The target is the HlyB-like four-helix-bundle (4HB) domain of a methyl-accepting chemotaxis receptor from Mariprofundus sp. EBB-1. Its site is a long helical surface that mixes hydrophobic and polar side chains. Computation, not experiment, supplies every structure and binding verdict here.

Target sequence: MFGALKLKQKVFASFFIVGLFATAIAGHSYYSFDNVLNNFKGFVDFSNRAQVNLELVRNVSEIQRQALIYTYEGHQSAAEQVHTLYDGMRLTLHGGENLESVHADLIRKHLQSYMQAFEQLQKQRDLQPS

Starting design, a 70-residue minibinder: MADDDDDDDDDALDELFRRLGAKIEDLFEPLLEFFPPDDEELREIIRAAMEQNSGRNEAELRRLKARRRR

Predicted starting complex, target first:
Amino acid sequence: MFGALKLKQKVFASFFIVGLFATAIAGHSYYSFDNVLNNFKGFVDFSNRAQVNLELVRNVSEIQRQALIYTYEGHQSAAEQVHTLYDGMRLTLHGGENLESVHADLIRKHLQSYMQAFEQLQKQRDLQPS
Amino acid sequence: MADDDDDDDDDALDELFRRLGAKIEDLFEPLLEFFPPDDEELREIIRAAMEQNSGRNEAELRRLKARRRR
């Protein structure tokens, strides 16, 4: 009689203690996983923004290369590529969620100024006698 | 006097292309500031890419001008 009741309480206490440790381990594991997931989400967001910005840098370099080819070789396909690259960059600037409106407006303004200058260059080549 | 018109046209194209280069240079700082990296390493990678691309365009320009003299 004495051992049977004490034994049930010991078993019950052991299950409670194991349950508390399992709950603490699960809670700690959840908290650790949530921290890793939040850090990973931040890295993905940063990587997407960097990818958009690197695309803009690449296109700015390529538009100048096509303008160079047009200016000194006269290939009309290079002038068409300048306009195509401009349109693509306009769409990238317009659709970017990670773009602050003030910085995007500044880039857009400079890009428009570039295209006005390129159109003056196109007019100059059209005026040259062949 | 009319015999200098072709040289004037080449100078005008060179000047207009130089203006294009200046406008590309005006884009570099906004593009760097537009990248919202607190990571200095990423900012340096982007800066190096811009400088490498400018160097390629400069070398291409020199090649094209040398070819034009022939």

The binder's first helix runs from target Q128 past Y114 to H103, and its second returns along target L54, V57, L68 and E73. Each candidate is made from the incumbent, the best design so far, and compared with it.

The first candidate, G21L, is predicted to bind worse. Binder G21 only grazes target Q64, and leucine rests against it, but binder F34 loses target L56 and binder M50 loses target V57. The added bulk may disturb the fit farther along.

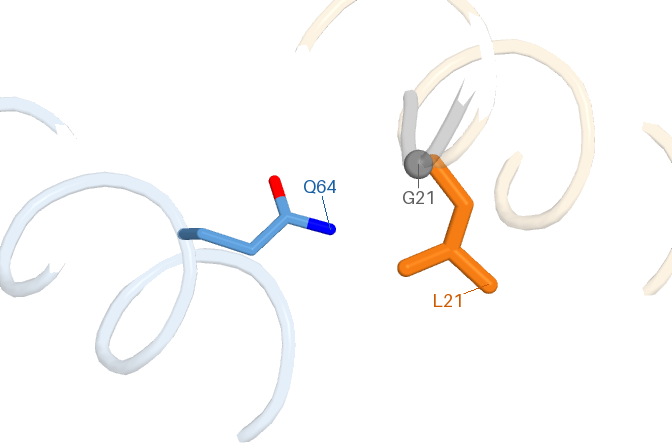
G21L beside target Q64, with the old side chain gray, the new one orange and target residues blue. Throughout, dashed lines are the polar contacts of just the one model drawn; only those that persist from model to model count as bonds in the text.

With D9Q, F17V and L20T, the modelled grip is looser. Binder residue 9 leaves target Q128, and valine keeps only target L68 and Y72 from the broad pocket of binder F17. T20 hydrogen-bonds to target Q64 and keeps Y114, but gives up A117 and F118. The polar gain apparently does not repay the lost packing.

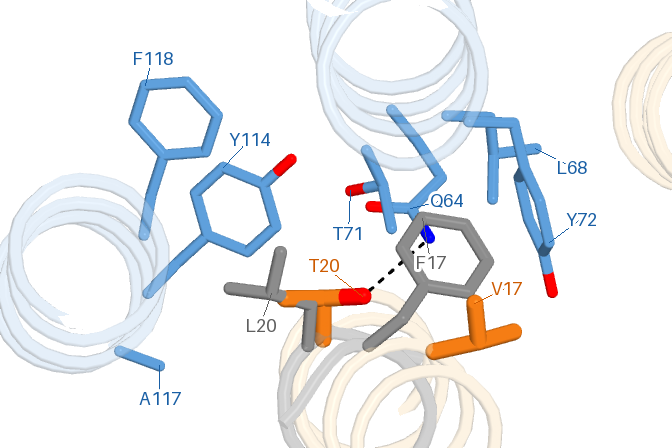
F17V and L20T with target Q64, L68, Y72, Y114 and F118.

L13A with F34M, set against the incumbent, is computed to bind far more weakly. Alanine trades target L121, Q124, R125 and Q128 for Y72. Methionine holds target L99, H103 and I107 but misses N53 and L56, which the ring reached. Both ends of the first helix lose packing, so neither mutation can be singled out.

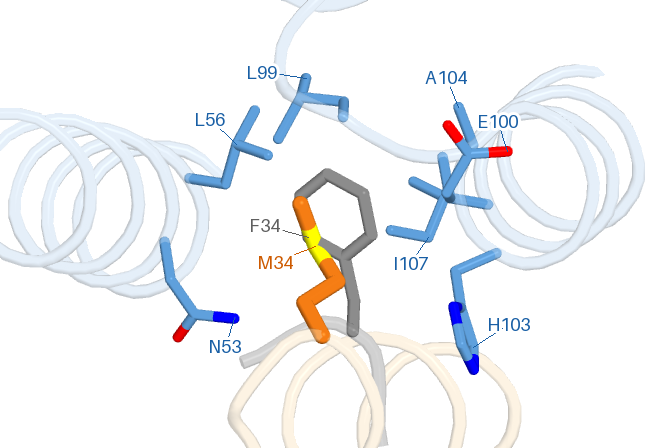
F34M among target N53, L56, L99, H103 and I107.

Following K23Q and L27Q, the complex shows impaired predicted binding. The pose shifts, binder residue 23 loses its hydrogen bond to target S113, and residue 27 leaves target V60 and L111. Glutamine is probably too polar for that hydrophobic patch.

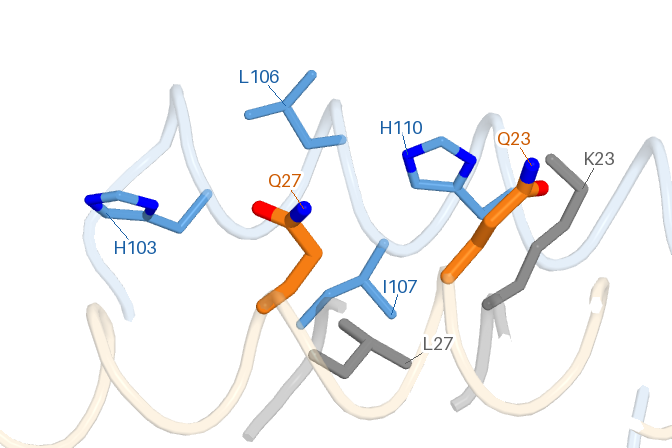
L27Q and K23Q near target L106, I107 and H110, with the old binder laid onto the new pose.

The F17R and D26T candidate is also judged worse in the model. Binder T26 gains a hydrogen bond to target H110, but R17 retains only target L68 and Y72, bringing charge to a largely nonpolar pocket. Binder R68 also ends up near the like charge of target R125.

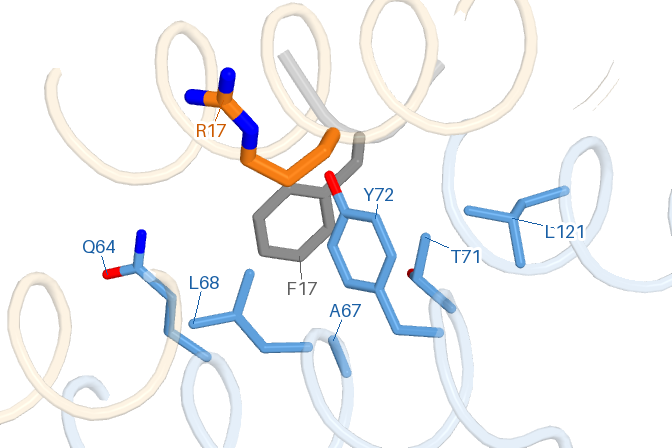
F17R with target Q64, A67, L68, T71, Y72 and L121.

D9W leaves the predicted grip about as tight as before. Tryptophan adds target R125 and P129 to the aspartate's contact with Q128, but covering this edge of the site seems to buy little. The starting design stays.

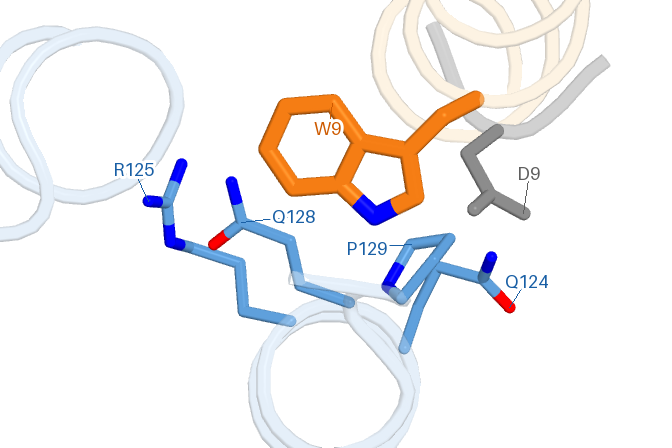
D9W beside target R125, Q128 and P129.

Pairing I24Y with L42F gives a candidate expected to bind tighter, and it becomes the incumbent. Binder Y24 meets the same target V60, Q64 and Y114 as isoleucine did. F42, on the second helix, settles on target F46 and A50, which leucine only brushed. Larger rings plausibly fill both spaces better, though their shares are not separated.

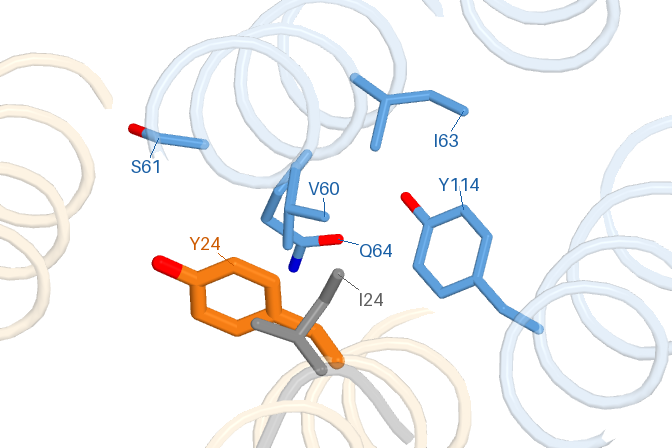
I24Y with target V60, Q64 and Y114.

Following D9W on this new incumbent, predicted binding is severely impaired. The model finds no reliable placement for the binder, so contacts cannot explain the drop. A mutation tolerated in one background need not be tolerated in the next.

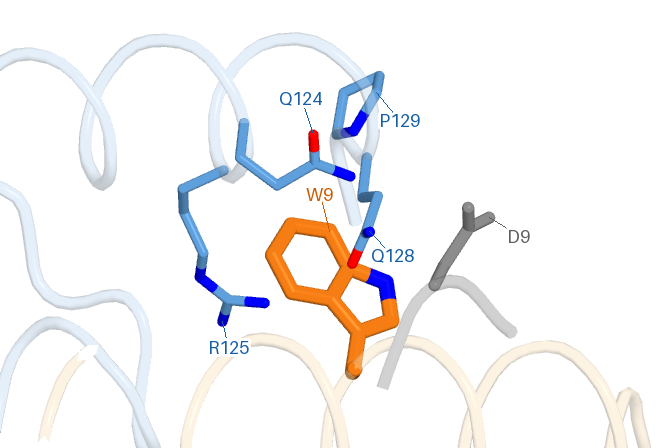
D9W near target R125, Q128 and P129, with the variant laid onto the earlier design's pose.

The candidate carrying F17G, L20M and L64Q is judged worse by computation. Binder M20 keeps leucine's partners and adds target L121, but G17 all but vacates its pocket, Q64 lets go of target L68 and E73, and the pose shifts. Glycine may also loosen the first helix.

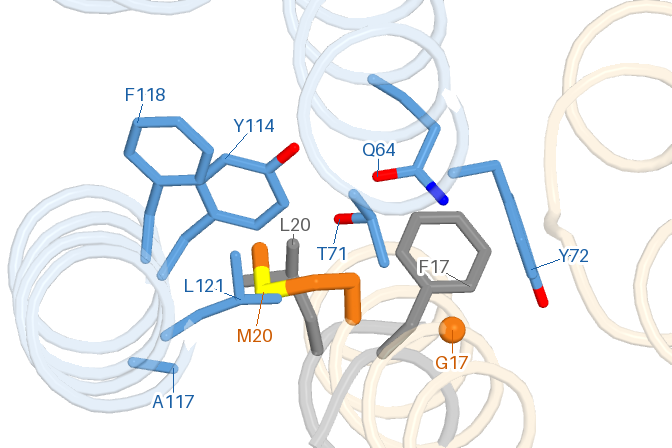
L20M and F17G with target T71, Y72, Y114, F118 and L121.

F35M tightens the predicted grip and is carried forward. In the binder's loop, phenylalanine lay against target N53, whereas methionine reaches target F46, R49 and A50. Neighbouring binder F34 picks up target R49 too. A flexible side chain seems to follow this surface better than a rigid ring.

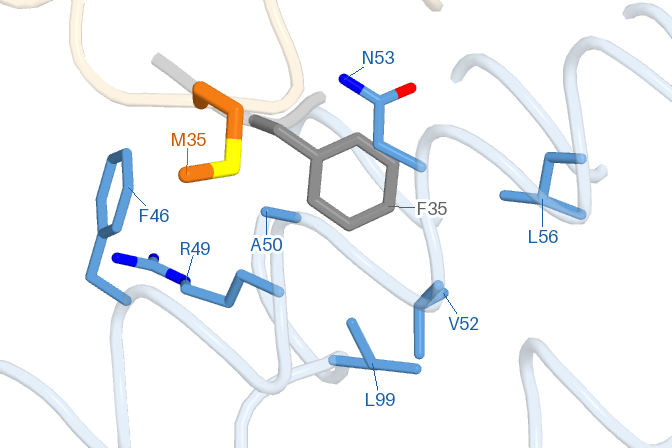
F35M beside target F46, R49, A50 and N53.

L31A with F34I is computed to bind far more weakly than the incumbent. Binder A31 keeps the backbone hydrogen bond to target N53 but loses the packing on L56, V57 and V60. I34 holds target L99 and I107 while dropping R49, V52 and N53. Shrinking both side chains likely leaves a hydrophobic stretch underfilled.

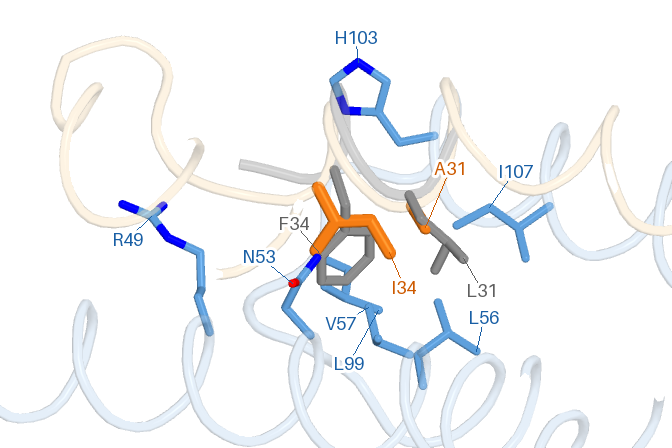
F34I and L31A with target R49, N53, L56, V57, L99 and I107.

After D38L and K65R, modelled binding is impaired. Binder residue 38 has no lasting target contact in either form, and R65 only skims target Y72, where lysine packed. Binder F34 loses target R49 and V52, and binder E33 loses its backbone hydrogen bond to target H103. The loop mutation may act indirectly on these neighbours.

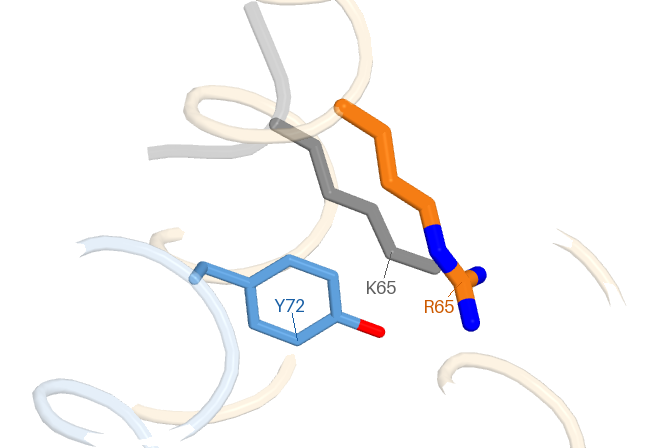
K65R beside target Y72.

The L64R candidate comes out worse in prediction. Arginine keeps leucine's contacts with target L68, Y72 and E73 and adds a salt bridge to E73, so the contacts do not explain the loss. Partly burying a charge may cost more than the bridge returns.

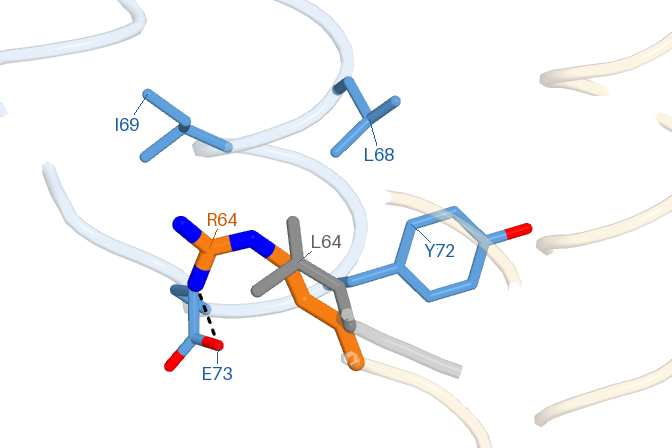
L64R among target L68, I69, Y72 and E73.

With D26R and F34A, the computed grip is looser. Binder residue 26 hardly meets target H110 either way. A34 gains a backbone hydrogen bond to target N53 and touches H103, but abandons R49, V52, L99 and I107, while binder M35 slips off target F46 and R49. Removing the ring is the likelier cause.

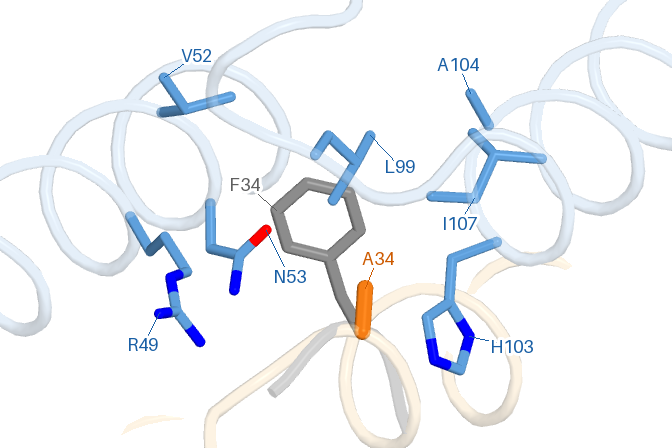
F34A with target R49, V52, N53, L99, H103 and I107.

F17A, F42L and A49R together are predicted to bind tighter, and the candidate takes over as incumbent. Binder A17 retains only target Y72, while binder L13 moves from target Q124 and R125 onto T71 and Y72, perhaps partly replacing the ring. Residue 42, leucine again, keeps only target F46, and binder R49 grazes target V57 as alanine did. Contacts do not readily explain the gain, and no single mutation can claim it.

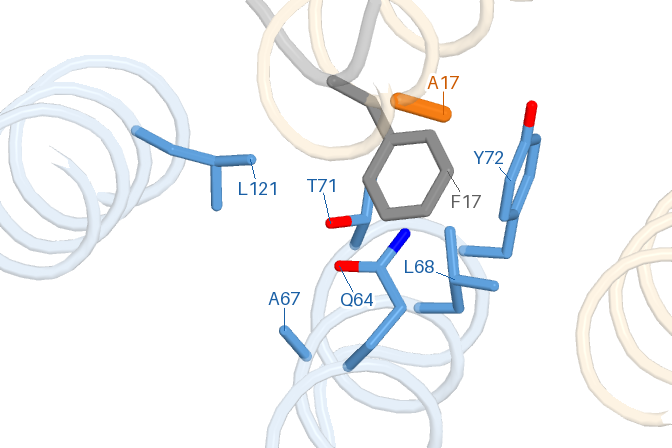
F17A with target Q64, L68, T71, Y72 and L121.

Following K65R alone, predicted binding is essentially unchanged, and the incumbent stays. Arginine lies on target Y72 as lysine does, and binder Y24 picks up target S61. This points toward D38L in the earlier paired loss, although the background differs.

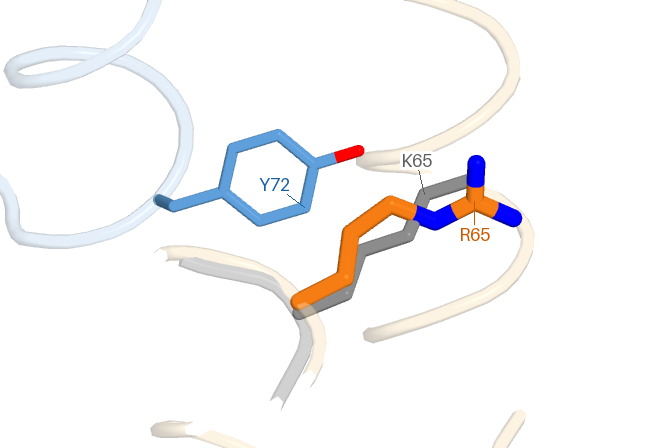
K65R next to target Y72.

The best design carries F17A, I24Y, F35M and A49R. It is predicted to bind far better than the start, with a confidently modelled interface.

Final sequence: MADDDDDDDDDALDELARRLGAKYEDLFEPLLEFMPPDDEELREIIRARMEQNSGRNEAELRRLKARRRR

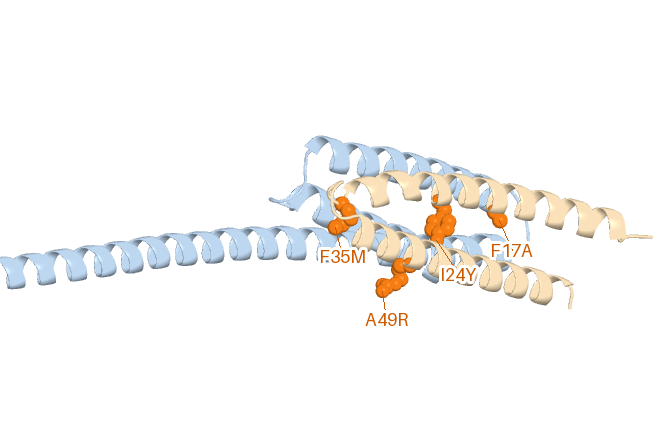
The final complex, target pale blue and binder pale orange, with side chains that differ from the start as orange spheres.

For this target, the predictions favor sizeable hydrophobic side chains along the first helix: binder L20 on target Y114 and F118, L27 on target V60 and L111, L31 on target L56, V57 and V60, and F34 between target V52 and I107. Every candidate replacing one of these fares worse, though always with other mutations present. Methionine at binder position 35 is the one gain isolated to a single mutation. Binder Y24 and the K23 hydrogen bond to target S113 also appear worth keeping.

On the second helix, the predictions prefer leucine at binder position 64, against target L68 and Y72, with binder R67 supplying the salt bridge to target E73. Binder position 65 accepts lysine or arginine in the final background. Positions 17 and 42 need not be aromatic, although alanine at 17 is seen only with companion mutations, and candidates with valine, arginine or glycine there all fall behind. The models argue against leucine at binder position 21, tryptophan at position 9, and replacing well-packed hydrophobic residues with polar ones, even where a new hydrogen bond or salt bridge forms.